The starting design is a nanobody modelled against a SIMPL domain-containing protein from Rhodobacterales, where it lies across a helix and the neighbouring strands.

Target sequence: MWRVAVLAILVGIGLTARASAQDTPRLISVTGEGQVEVAPDMAIITLGVTHEAKNAQDAMAEVSKAVTGILTRLGETGIENRDIQTSRFSLNPVWSNRNSSNGNRAEITGFSASNAVSVRVRDLSVLGAVLTQVVQDGANDFNGLQFALQDPEPLMETARTRAVQDAMAKAQQMAAAAGVTLGAVQSIAEHSGRNQPVMMERAMMSDSSIPIAEGEVSISASVSMEFAIEN

Starting nanobody: QVQLQESGGGLVQPGGSLRLSCAASGGSFDNYVMSWVRQAPGEGREWVSSIFWLIGHTFYADSVKGRFTIARDNVKNTLYLLMDSLKSDDTAVYYCAKGRMLMPGLSADHWGQGTQVTVSS

Predicted structure:
Amino acid sequence: MWRVAVLAILVGIGLTARASAQDTPRLISVTGEGQVEVAPDMAIITLGVTHEAKNAQDAMAEVSKAVTGILTRLGETGIENRDIQTSRFSLNPVWSNRNSSNGNRAEITGFSASNAVSVRVRDLSVLGAVLTQVVQDGANDFNGLQFALQDPEPLMETARTRAVQDAMAKAQQMAAAAGVTLGAVQSIAEHSGRNQPVMMERAMMSDSSIPIAEGEVSISASVSMEFAIEN
Amino acid sequence: QVQLQESGGGLVQPGGSLRLSCAASGGSFDNYVMSWVRQAPGEGREWVSSIFWLIGHTFYADSVKGRFTIARDNVKNTLYLLMDSLKSDDTAVYYCAKGRMLMPGLSADHWGQGTQVTVSS
């Protein structure tokens, strides 16, 4: 029994000594940032149809009829099916206390049905015409508009390259300031790069067939790098 | 909190012009529709004009088309209504509205307090 206890103590001492000895290489750790800004070449519009009726079936029928007309018109305008997506259908009760103050509990007086259509407009010169047509066809709920890029991947590659170059420059600067020699790259880790639109202030545009004053879309990448220290 | 404050109303003779302003604060308007709505004495609200804030695309009621111009300034966060060739029928309180509903935009998330426009000789 005491021989087992002596071995456990020696192993415990050995483990702690090994853990604290030295396993950490000499490193410079940096984060590099890269960014590309370009004019957008696409817009994504989300528009909806909302109708109220006494019964749910009638509200849904009116929404379905309007959405069908919108989809047909978008096809006639030359918008491809791959650029059109219907999203979230909803049906909600309408309560009486919007129109009553009699002190009684609210009652359901009807139903509000809604459906949204998302449209990718790949030719920004027709964006206004598309908006006019879908509103004329019954779109009455504006859910959002955002500018985007049709093919962001080449720009992401550029952003990654710039992020690595930025990290290398930072590491060299730190090594020089510390009076050491920058060694080989030990690791590279990319932090999840996402396209993030930058909403920019725009000049006011009021002309007829919608010239668009466009800001820029920013594509960014971030990398962490570790470099050995020499000397 | 969104706040909308109209100004620029007043008394004007028929055929005259006015410019209404709506100063907006308390958030971004990029994904909203901004509208002008008017109410004549003893009458219901009447939609006048709307603008998609981000892109500047505009819509007008038939009663004002060709005479009124809606515009916005993204830097000052201000909505405008330029009113030309004013008629006595244009006499009303004019409200600025922020929302998501398109024409006829009588429902909005936020309303201003209104500015009086009076057209009389």

Residues are numbered sequentially along each chain, not by an antibody scheme. The binder's Val33 in CDR1 and Phe52, Leu54 and Ile55 in CDR2 cover a hydrophobic patch formed by target Leu127, Leu131, Phe142, Leu145 and Phe147. Its His57 and Phe59 rest on the helix, while Arg100, Met101 and Leu102 in CDR3 run beside the target strand from Asn140 to Asn143. All structures and binding changes here are computed, with none measured at the bench.

In round 1, what's the verdict on lysine in place of the binder's Met101?

Prediction: Favourable, with better expected binding. Methionine lies against target Asn140 and Asp141. Lysine still leans on Asp141 and adds a salt bridge to it, probably suiting this acidic neighbour better. The replacement is carried forward.

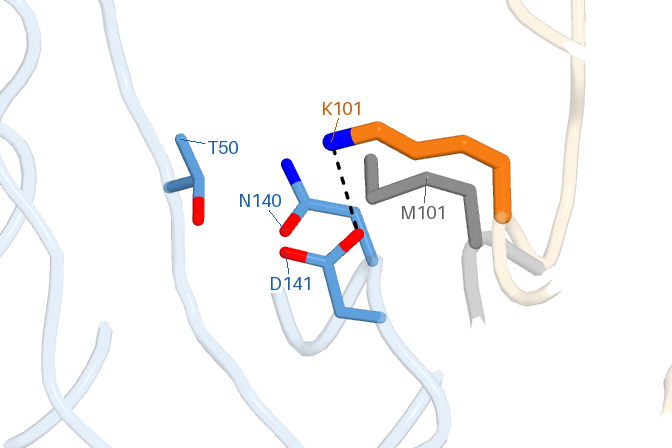
Lysine (orange) in place of Met101 (gray), with target Thr50, Asn140 and Asp141 (blue). These views use one predicted model apiece and draw its polar contacts as dashes; the text counts only contacts that most of the models share.

For round 2, does isoleucine in place of Phe52 raise, lower or preserve binding?

Prediction: It raises computed binding. Both side chains touch target Leu131 and Phe142, so the contacts alone do not explain the gain. The smaller, branched residue may fit more comfortably. Ile52 joins Lys101 in the best design so far.

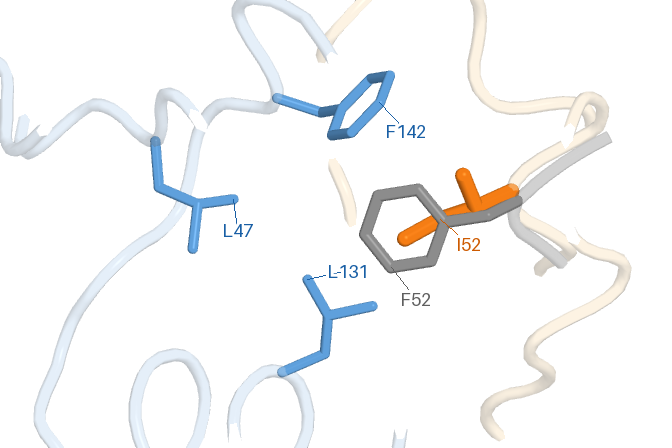
Isoleucine in place of Phe52, with target Leu47, Leu131 and Phe142.

In round 3, would you expect tyrosine in place of Leu102 to destabilise the complex?

Prediction: Yes, it is likely much less stable. Leucine nestles against target Asn140, Asp141 and Phe142, and its backbone hydrogen-bonds to that of Asn140. Tyrosine yields no reliable binding arrangement, perhaps because its ring is too bulky. Leu102 stays.

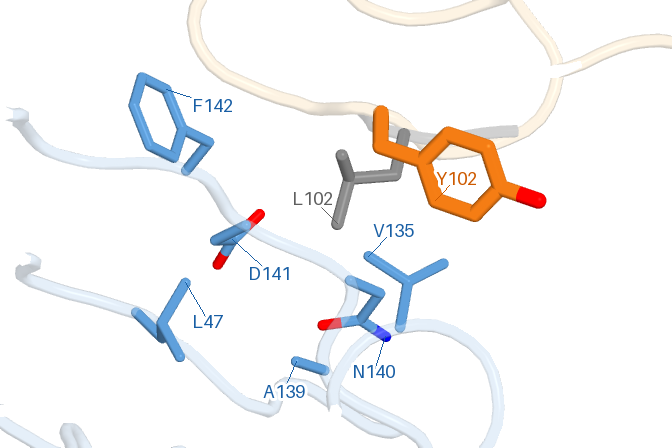
Tyrosine in place of Leu102, with target Val135, Asn140, Asp141 and Phe142.

In round 4, will proline in place of Leu102 let the binder engage more strongly?

Prediction: No, far less strongly in the model, which cannot place the binder with confidence. Proline lacks an amide hydrogen and constrains the chain, so it may spoil the backbone pairing with target Asn140. Leucine is kept.

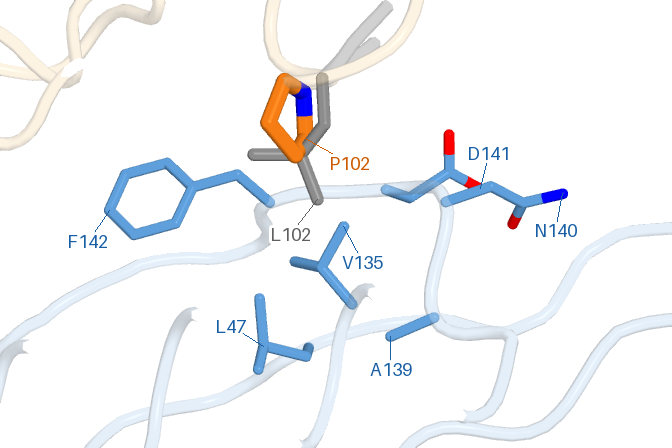
Proline in place of Leu102, laid onto the earlier pose beside target Asn140, Asp141 and Phe142.

For round 5, is leucine in place of Ile55 positive, negative or null for affinity?

Prediction: Negative, most likely. Isoleucine reaches target Leu127, Leu145 and Phe147. Leucine keeps Leu145 and picks up Leu131 but loses the other two, suggesting that branching matters even at equal size. Ile55 stays.

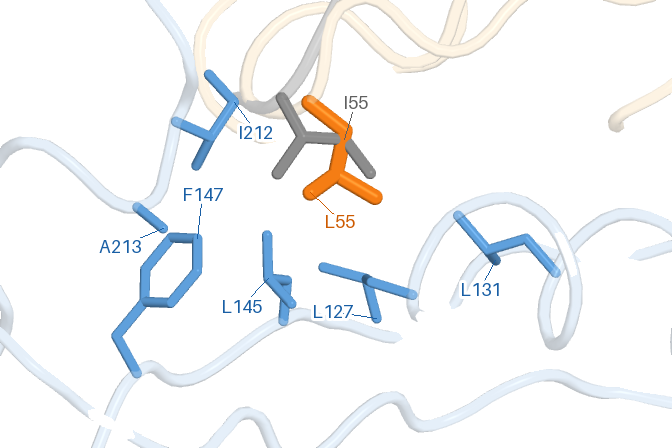
Leucine in place of Ile55, with target Leu127, Leu131, Leu145 and Phe147.

In round 6, would serine in place of Leu54 count as affinity-maturing?

Prediction: No, it erodes predicted affinity. Leucine rests against target Phe147, whereas serine only grazes Phe142. A short polar side chain probably cannot supply the lost hydrophobic contact, and the replacement is dropped.

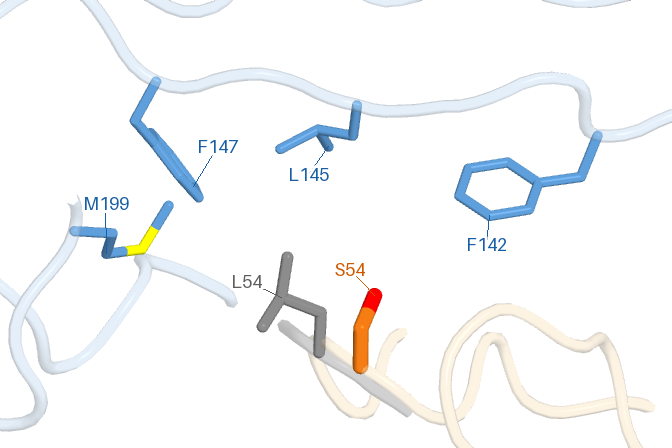
Serine in place of Leu54, with target Phe142, Leu145 and Phe147.

In round 7, what's the verdict on leucine in place of Met103?

Prediction: Unfavourable, with weaker expected binding. This CDR3 methionine only brushes Val135 on the target helix, while leucine sits against it. The fuller contact does not explain the loss. Met103 remains.

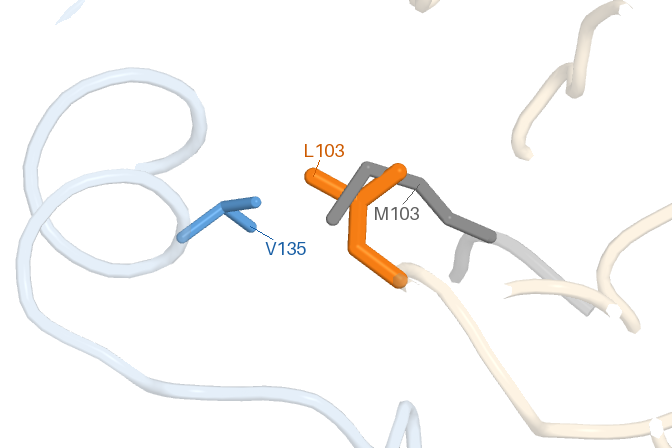
Leucine in place of Met103, with target Val135.

For round 8, does glutamate in place of Arg100 raise, lower or preserve binding?

Prediction: It lowers computed binding sharply. Arginine's backbone hydrogen-bonds to that of target Phe142. With glutamate the binder sits differently, pairing with the backbone of target Leu145 and hydrogen-bonding to Gln146. Repulsion from target Asp141 may disfavour the original arrangement. Arg100 is retained.

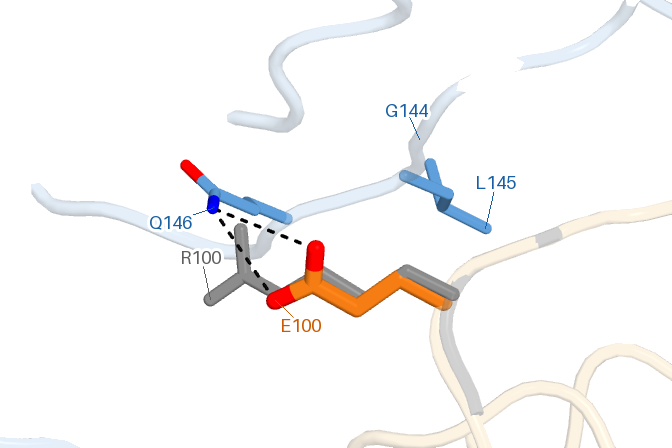
Glutamate in place of Arg100, with the earlier binder laid onto the new pose beside target Gly144, Leu145 and Gln146.

In round 9, would you expect alanine in place of Leu54 to destabilise the complex?

Prediction: Yes, it is likely destabilised. The contact with target Phe147 gives way to a faint touch on Ala213. Alanine is nonpolar but apparently too short to do leucine's job, so Leu54 stays.

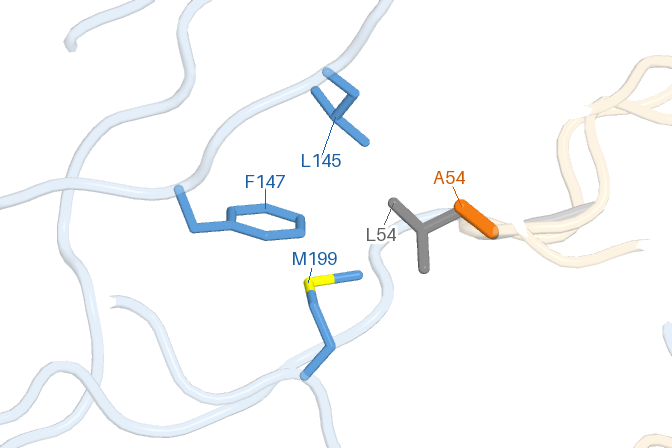
Alanine in place of Leu54, with target Leu145, Phe147 and Met199.

In round 10, will glycine in place of Phe59 let the binder engage more strongly?

Prediction: No, much weaker engagement is expected. Phenylalanine covers target Val135, and with glycine no dependable pose emerges. Removing the ring probably uncovers hydrophobic surface and may also loosen CDR2. Phe59 is kept.

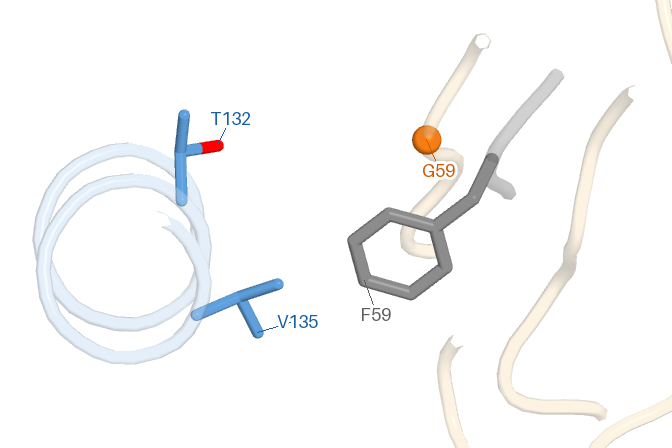
Glycine in place of Phe59, with target Thr132 and Val135.

For round 11, is asparagine in place of Leu54 positive, negative or null for affinity?

Prediction: Strongly negative, most likely. The binder shifts, and asparagine merely skims target Leu145 where leucine met Phe147. The two side chains are similar in size, which suggests that a polar amide suits this oily patch poorly. Leucine remains.

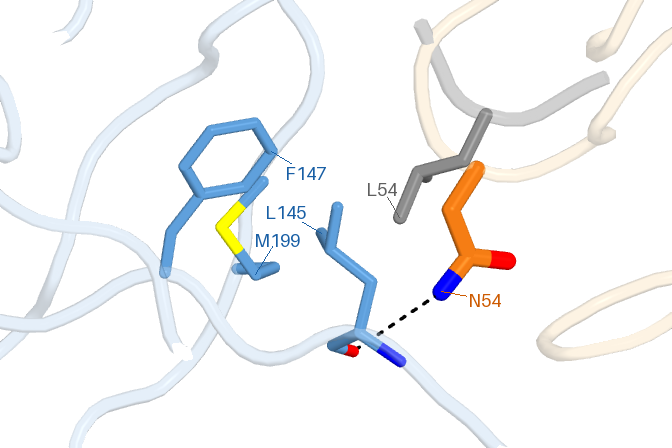
Asparagine in place of Leu54, with target Leu145, Phe147 and Met199.

In round 12, would tryptophan in place of Leu54 count as affinity-maturing?

Prediction: No, it severely erodes predicted affinity. Leucine fits against target Phe147, but tryptophan leaves the binder's placement uncertain, possibly through crowding. Taken with serine, alanine and asparagine, this suggests a need for both nonpolar character and moderate size. Leu54 stays.

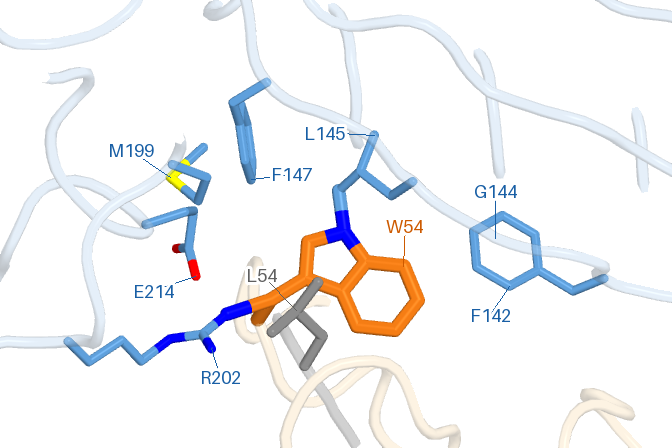
Tryptophan in place of Leu54, with target Phe142, Leu145, Phe147 and Met199.

In round 13, what's the verdict on tryptophan in place of Val33?

Prediction: Very unfavourable, with far weaker expected binding. Valine sits against target Phe142, and the tryptophan variant finds no convincing pose. There is probably too little room for a double ring, and valine is retained.

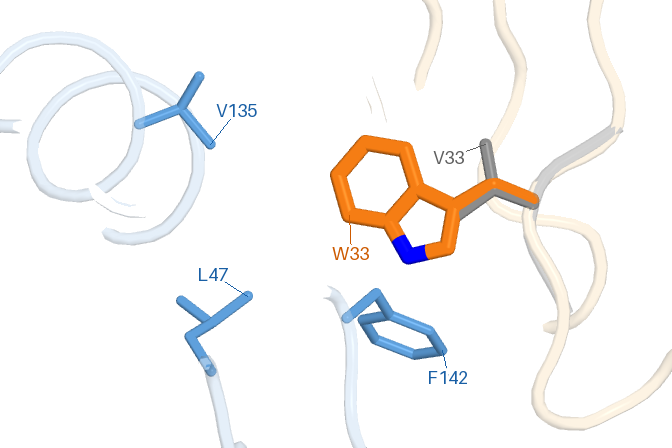
Tryptophan in place of Val33, laid onto the earlier pose beside target Leu47, Val135 and Phe142.

For round 14, does isoleucine in place of His57 raise, lower or preserve binding?

Prediction: It roughly preserves computed binding. Histidine touches target Gly128 and Leu131 and hydrogen-bonds to Thr132 and the Gly128 backbone. Isoleucine only rests on Gly128. Gains elsewhere may compensate: binder Ile55 meets target Leu131, binder Leu102 meets target Val135, and binder Arg100 hydrogen-bonds to the backbone of target Asn143. The best design so far keeps His57.

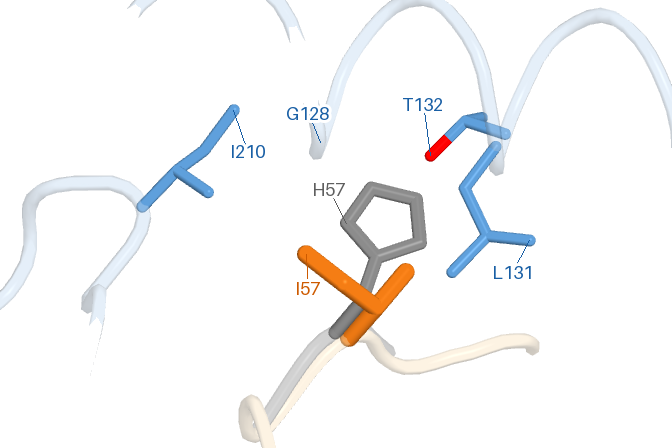
Isoleucine in place of His57, with target Gly128, Leu131 and Thr132.

In round 15, would you expect alanine in place of Gly56 to destabilise the complex?

Prediction: No, it is likely stabilised. Neither residue makes lasting contact with the target, though binder Leu102 now reaches target Val135. Alanine may stiffen the CDR2 loop, but the contacts do not establish a cause. The replacement is carried forward.

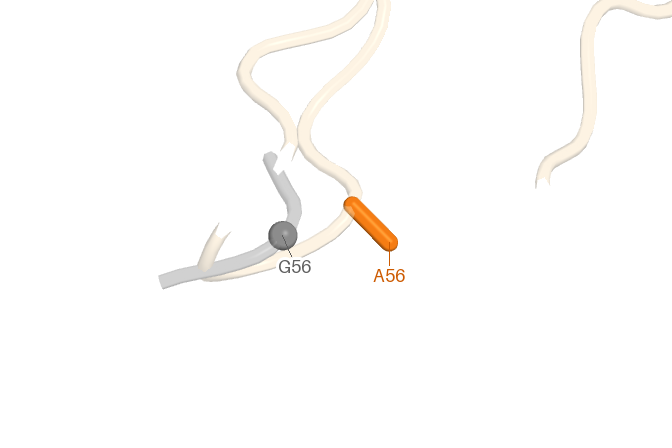
Alanine in place of Gly56, with no target residue near enough to draw.

In round 16, will methionine in place of Asp30 let the binder engage more strongly?

Prediction: No, far less strongly in the model. This CDR1 aspartate has no consistent target partner, while methionine touches target Gly215 in a different pose. Trading a charge for a hydrophobic side chain may alter how the loop sits, although the cause is unclear. Asp30 stays.

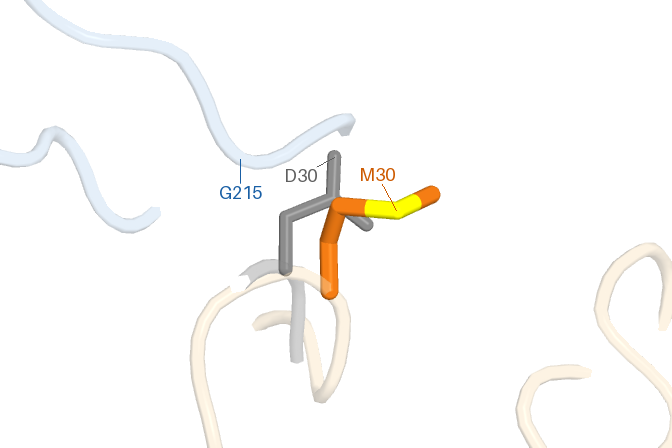
Methionine in place of Asp30, with the earlier binder laid onto the new pose beside target Gly215.

The best design overall has isoleucine in place of Phe52, alanine in place of Gly56 and lysine in place of Met101. It ranks far above the start in predicted binding, and its interface is modelled with moderate confidence.

Final nanobody: QVQLQESGGGLVQPGGSLRLSCAASGGSFDNYVMSWVRQAPGEGREWVSSIIWLIAHTFYADSVKGRFTIARDNVKNTLYLLMDSLKSDDTAVYYCAKGRKLMPGLSADHWGQGTQVTVSS

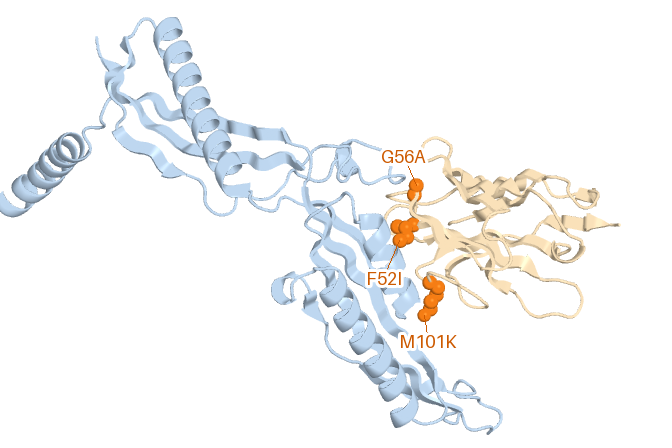
The final complex, with the target pale blue, the binder pale orange and its Ile52, Ala56 and Lys101 side chains as orange spheres.

The predictions favour a binder that covers the target's hydrophobic patch with medium-sized aliphatic side chains. In the final model, binder Val33 and Ile52 meet target Phe142, binder Leu54 meets target Leu145, and binder Ile55 spans target Leu127, Leu145 and Phe147. Along the helix, they favour keeping the binder's Phe59 ring over target Val135. Binder position 57 accepts histidine or isoleucine, and alanine is preferred to glycine at 56.

In CDR3, the predictions favour backbone hydrogen bonds from binder Arg100 and Leu102 to target Phe142 and Asn140, with binder Lys101 offering a positive charge to target Asp141. On the binder, they argue against large aromatics at 33, 54 or 102, small or polar residues at 54, glycine at 59, glutamate at 100 and proline at 102. Even mild-looking choices, such as leucine at 55 or 103 or methionine at the outlying position 30, carry a predicted cost.